Side-chain changes in a minibinder against a GCN5-related N-acetyltransferase

The target is a GCN5-related N-acetyltransferase from Verrucomicrobiota, possibly a single domain of it: MSGSAQNCRAGSPHPAVAPNTAESGALALQDAASSREGIFSIEPAQPQDGASIGELLGAAGLPHEDFAPHLNRFLVARRGQQVIGAVGAEVIGEDALLRSLVVDLGARRAGLGEALVRRIENEAAGWGVQRWWLLTTTAEEFFRKRGFRVTPRNEAPAGIAATAEFRGLCPSMAACLSRERRSA

The starting minibinder is: NKDGRRIFYIPAKDEKGRSRAYEIEFKGDTVTLYSIQSKTTTNLTSPDFDESKLTVSEQKVYDFLRQ

All structures and binding outcomes here are computer predictions rather than measurements.

Think of the first variant, S19Q with Q67W, as a predicted downgrade to binding. On the binder's second strand, S19 rests against target R109 and hydrogen-bonds to its backbone. The longer glutamine keeps the contact but loses the bond. At the binder's tail, Q67 grazes target R36, while tryptophan finds no lasting partner. The binder also moves, taking its F8 off target I39. The starting design remains the parent.

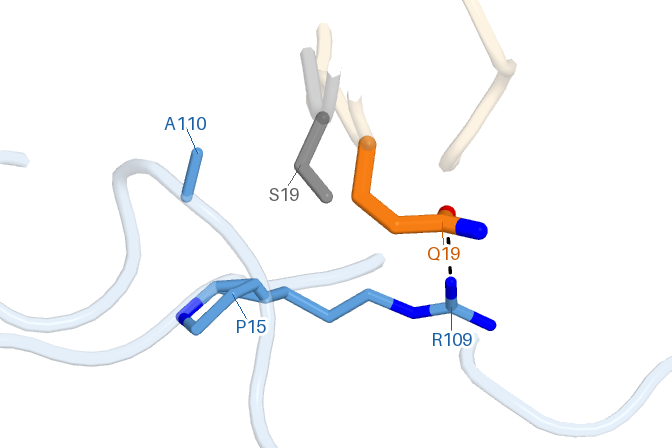
S19Q near target R109 and A110, with the old side chain in gray, the new one in orange and target residues in blue. Here and below, any dashes link polar atoms that lie close in one sampled model; some don't hold up in repeat predictions, and the text doesn't count them.

The Y9N variant is predicted to leave this binder far less able to bind the target. Y9, on the first strand, pairs its backbone with target F40, lies against target F40, S41, I42, A115 and R119, and hydrogen-bonds to R119. With asparagine, no reliable bound arrangement emerges. A small polar side chain probably cannot cover the surface that the ring does.

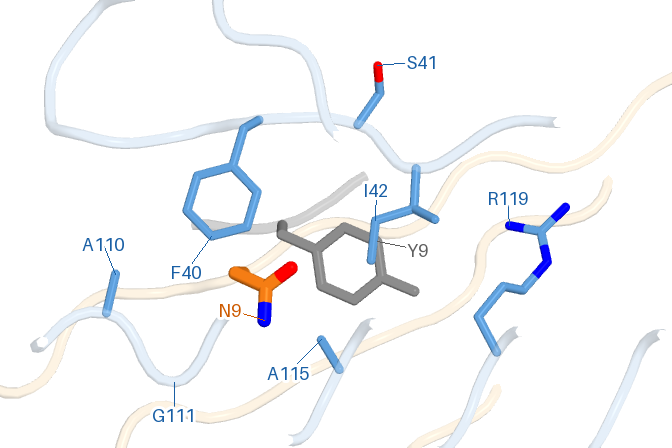
Y9N with target F40, S41, I42, A115 and R119.

I10W with E15A is a large predicted loss for binding. In the parent, first-strand I10 only brushes target I39, and E15 sits in a loop with no regular partner. The variant cannot be placed on the target with confidence. Tryptophan may be too bulky next to Y9, but the two changes cannot be separated.

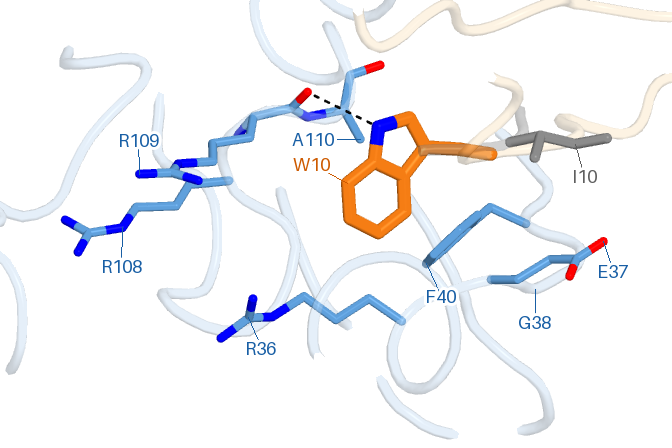
I10W with target R36, E37, G38 and F40.

Modelling K16H with F64D suggests poorer binding to the target. Loop position 16 stays clear of the target with either residue. F64, on the binder's helix, leans on target R36 and I39, whereas aspartate merely skims target A32 as the binder repositions. Trading a hydrophobic ring for a short, charged group is the likelier cost.

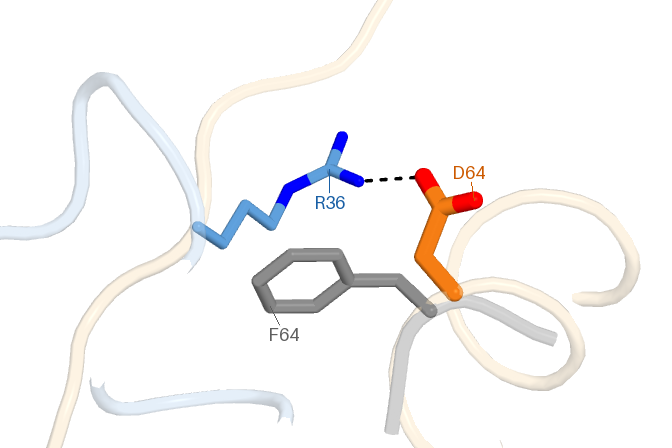
F64D beside target R36.

The predicted effect of K39G with F64Y on binding is positive. Binder K39, on the fourth strand, forms a salt bridge with target E114 but also lies near the like charge of target R146. Glycine removes both the attraction and the repulsion. Y64 keeps a ring against target I39, and adds contact with target A33 and a hydrogen bond to its backbone. As the binder resettles, its V31 meets target L29 and its Y34 hydrogen-bonds to target R118. Neither change can be credited alone, and both pass into the new parent.

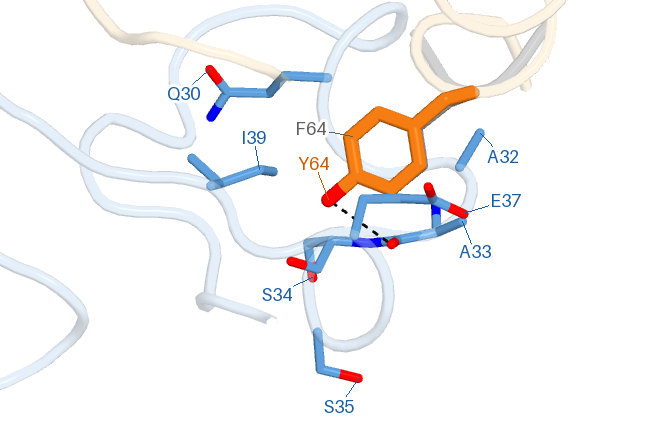
F64Y with target A32, A33, S34 and I39.

Should I10F and A21I be made, recognition of the target is expected to improve. F10 lies against target I39, as I10 does in the parent. On the second strand, A21 scarcely reaches target A110 and G111, while isoleucine settles against target F40, G111 and L112, plausibly filling a hydrophobic space that alanine leaves open. The binder adjusts, bringing its P11 to target R109, its F26 to target A22 and its Q37 into a hydrogen bond with the target's A110 backbone, though its V31 leaves target L29. Both changes are carried forward.

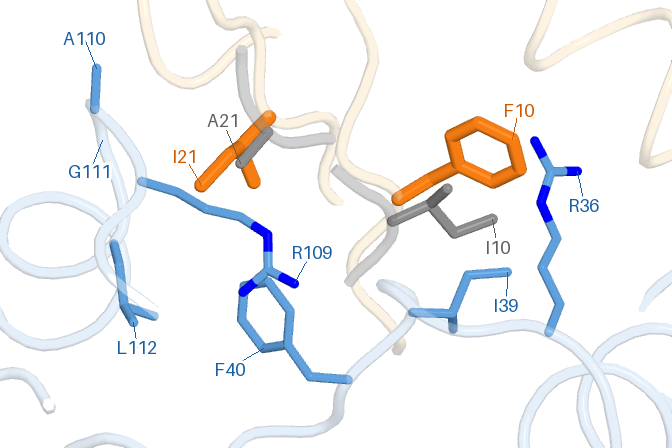
A21I and I10F with target I39, F40, G111 and L112.

Think of Y9W with F26Q as a major downgrade to predicted binding. W9 keeps the backbone pairing with target F40 and most of tyrosine's neighbors, but loses target A115. Second-strand F26 covers target A22, G25 and L29, of which glutamine retains only L29. New contacts from binder F8 and V31 apparently do not compensate. A poorly fitting ring and the loss of a hydrophobic one may both contribute.

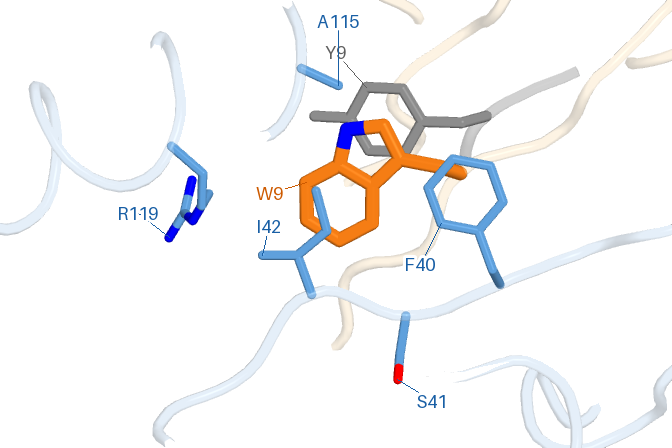
Y9W with target F40, S41, I42, A115 and R119.

The variant with Y9F and S35N is predicted to be less able to bind the target. F9 keeps the same neighbors and backbone pairing as the parent's tyrosine, and third-strand position 35 stays out of contact. The binder moves, bringing its F8 to target N20 and A22 but its R5 near the like charge of target R119. That repulsion or the missing hydroxyl could matter, but the contacts give no clear explanation.

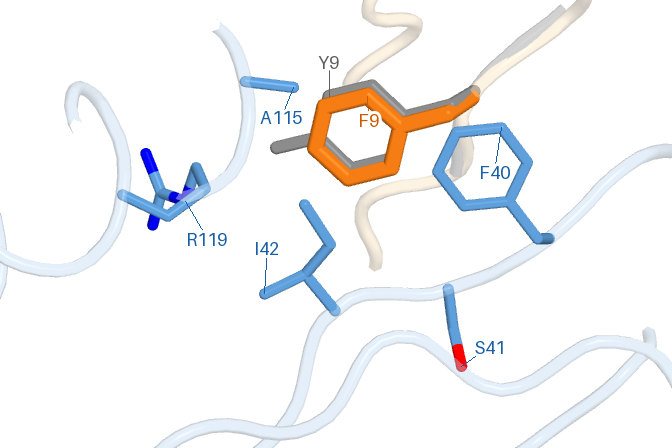
Y9F with target F40, S41, I42, A115 and R119.

Y9R with Y64D is a heavy loss for computed binding. In this parent, Y64 rests on target A32 and I39 and hydrogen-bonds to the backbone of target A28, while Y9 holds its usual site. The variant has no dependable placement on the target. Both changes put a charge where a ring lay against largely nonpolar surface, and arginine may also be repelled by target R119.

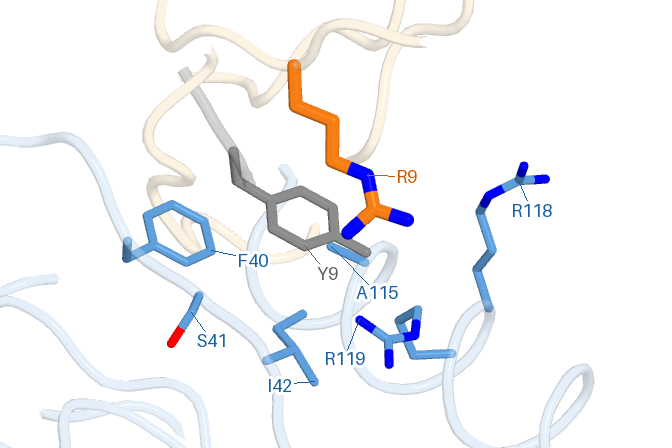
Y9R with target F40, I42, A115, R118 and R119.

Modelling F8M with Y9W suggests much poorer binding to the target. First-strand F8 sits against target L29, while methionine makes only glancing contact with target F40. W9 again pairs with the target's backbone and misses target A115. In the altered arrangement, binder F26 comes away from target A22 and L29. Both tryptophan variants fare badly, which hints at a poor fit at position 9, although each has a second change.

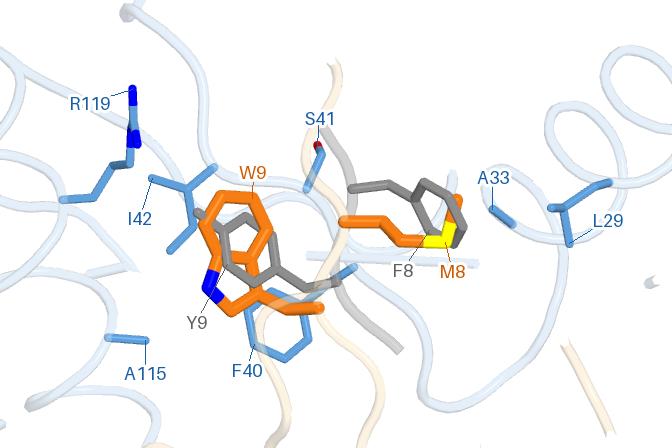
Y9W and F8M with target L29, F40, I42, A115 and R119.

The computed effect of Y34Q on binding is strongly negative. Y34, on the third strand, both hydrogen-bonds to target R118 and lies against it. Glutamine keeps the bond alone, suggesting that the ring's broad contact with arginine is what counts. The binder also slips: its I36 leaves target A115 for R118, and its F26 and Q37 lose their links to target A22 and A110, respectively.

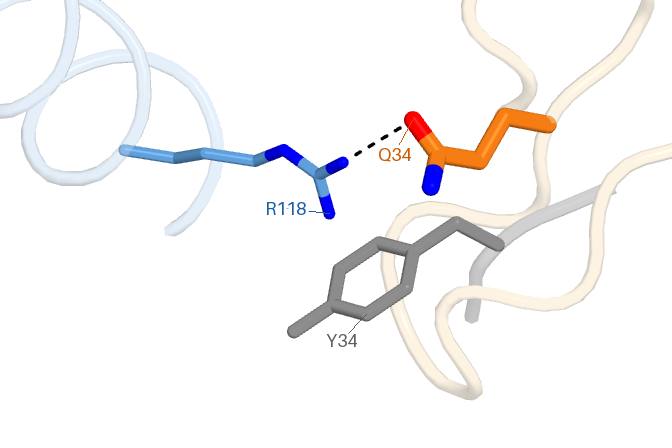
Y34Q beside target R118.

Should Y64F be made, restoring the starting residue, recognition of the target is predicted to improve. Tyrosine's hydrogen bond to the target's A28 backbone disappears, and the ring moves from target A32 and I39 to A33, E37 and I39. Binder F10 now reaches target E37 too. Without a hydroxyl to satisfy, the ring may seat better. The result also hints that K39G drove the earlier gain it shared with F64Y, though the surrounding sequence has since changed. This variant becomes the parent.

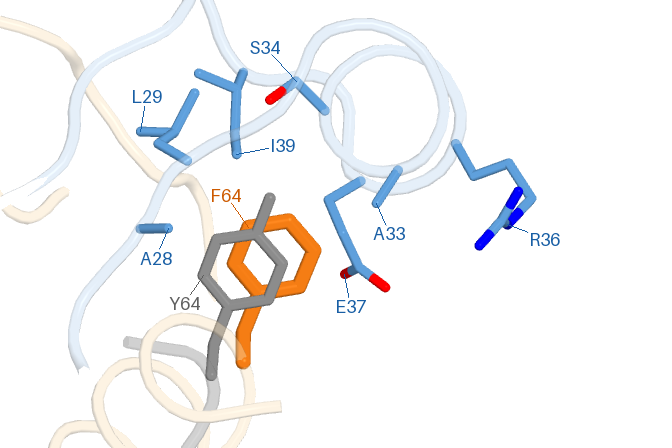
Y64F with target A28, A33, E37 and I39.

Think of F8K as an expected downgrade to binding. F8 now nestles among target N20, T21, A22, L29 and I39, whereas lysine only skirts target I39, F40 and S41. Binder F10 loses target E37, and binder F26 loses target A22 and L29. A flexible, charged chain seems a poor substitute for a ring that fills this patch and may steady its neighbors.

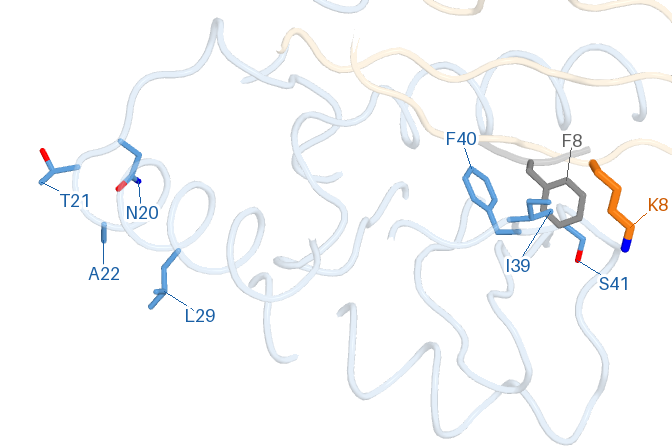
F8K with target N20, T21, A22, L29 and I39.

The F64M variant is predicted to leave this binder less able to bind the target. Methionine gives up the ring's contacts with target A33, E37 and I39 for a faint touch on target E23. Binder F10 and F26 lose the same partners as in the previous variant. Since methionine is also hydrophobic, the ring's flat, rigid shape probably matters.

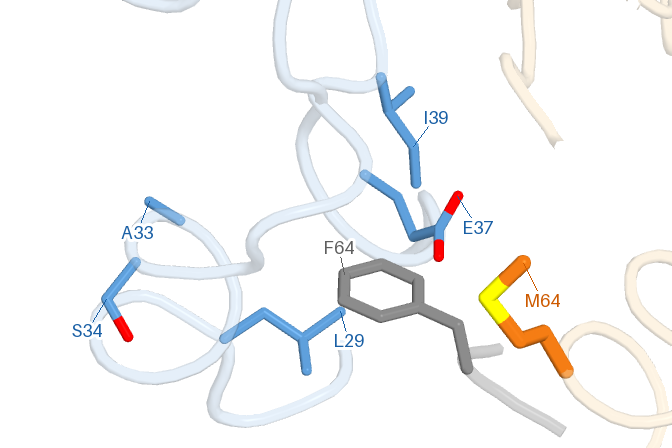
F64M with target A33, E37 and I39.

S19Q with I21W is a steep predicted loss for binding. Position 19 exchanges a marginal contact with target A110 for one with target R109. W21 meets the same target residues as isoleucine, F40, G111 and L112, yet binder F8, F10 and F26 each lose a contact. The large ring may push the binder out of place, although S19Q appeared in an earlier unfavorable variant and could share the blame.

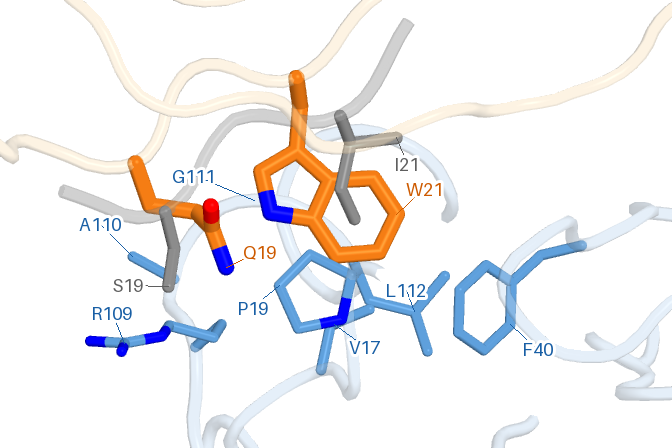
I21W and S19Q with target R109, F40, G111 and L112.

Modelling S19Y with V31H suggests weaker binding to the target. Tyrosine lies against target R109, where serine only grazes target A110. On the third strand, however, V31 makes a hydrophobic contact with target L27 that the more polar histidine does not keep. Binder F10 and F64 both leave target E37. The new contact at position 19 appears insufficient to offset these losses.

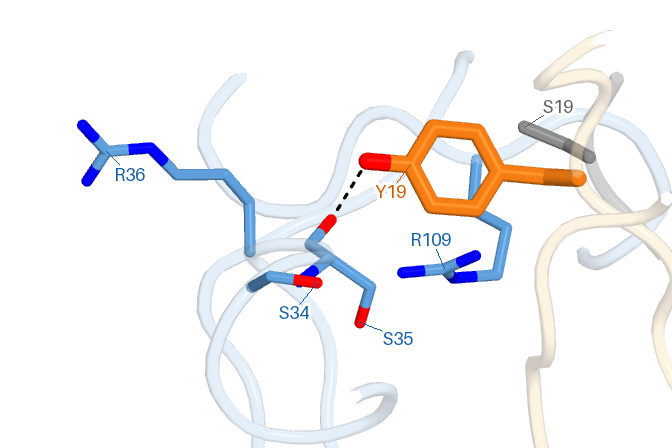
S19Y with target S34, S35, R36 and R109.

The predicted effect of Y9I with F10V on binding is sharply negative. I9 keeps the backbone pairing and touches target F40, I42 and A115, but loses target S41 and R119, including the hydrogen bond this parent makes to R119. V10 keeps target I39 but not E37. The binder gains backbone pairing from its I7 to target I42 and a salt bridge from its R5 to target E123. However, R5 also nears target R119, and binder I21, Y34 and F64 each lose an interaction. These branched side chains suit a strand but seem too short to replace the rings.

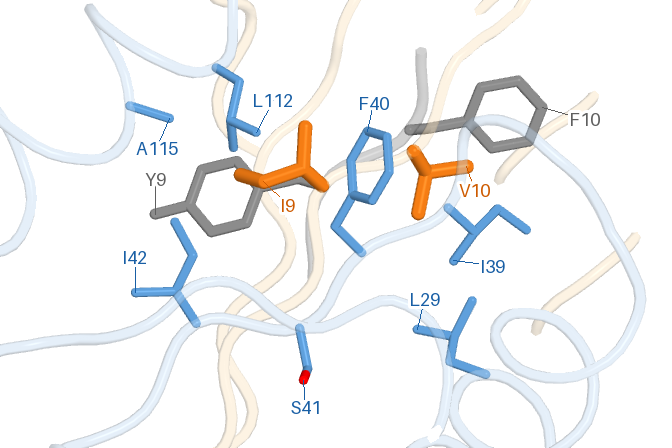
Y9I and F10V with target I39, F40, S41, I42 and A115.

The best design is the Y64F variant, which differs from the start by I10F, A21I and K39G. It is predicted to bind far better than the start, with a confidently modelled interface.

Its sequence is: NKDGRRIFYFPAKDEKGRSRIYEIEFKGDTVTLYSIQSGTTTNLTSPDFDESKLTVSEQKVYDFLRQ

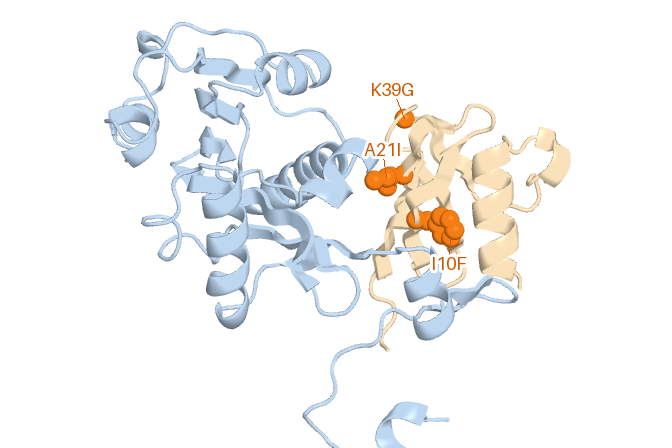
The final complex, with the target in pale blue, the binder in pale orange and side chains that differ from the start as orange spheres.

The predictions favor a binder whose first strand pairs with the target's backbone at F40 and presents a run of aromatic rings. Tyrosine at binder position 9 spans target F40, S41, I42, A115 and R119, and every variant replacing it fares worse. Phenylalanine suits position 8, against target A22, L29 and I39, and position 10, against target E37 and I39. On the helix, position 64 does best with phenylalanine, ahead of tyrosine or methionine.

Around this core, the predictions favor a medium-sized hydrophobic residue such as isoleucine at binder position 21, facing target F40 and L112, and a tyrosine at position 34 against target R118, which also forms a salt bridge with binder E23. Binder F26 and V31 cover target L29 and L27, and glycine is accepted at binder position 39, though these three are varied only alongside other changes. The changes to avoid are charged or small polar residues in place of the interface rings and, less certainly, tryptophan at positions 9, 10 or 21 and larger residues at 19. On this target, well-fitted side chains appear to count for more than any extra hydrogen bond or salt bridge.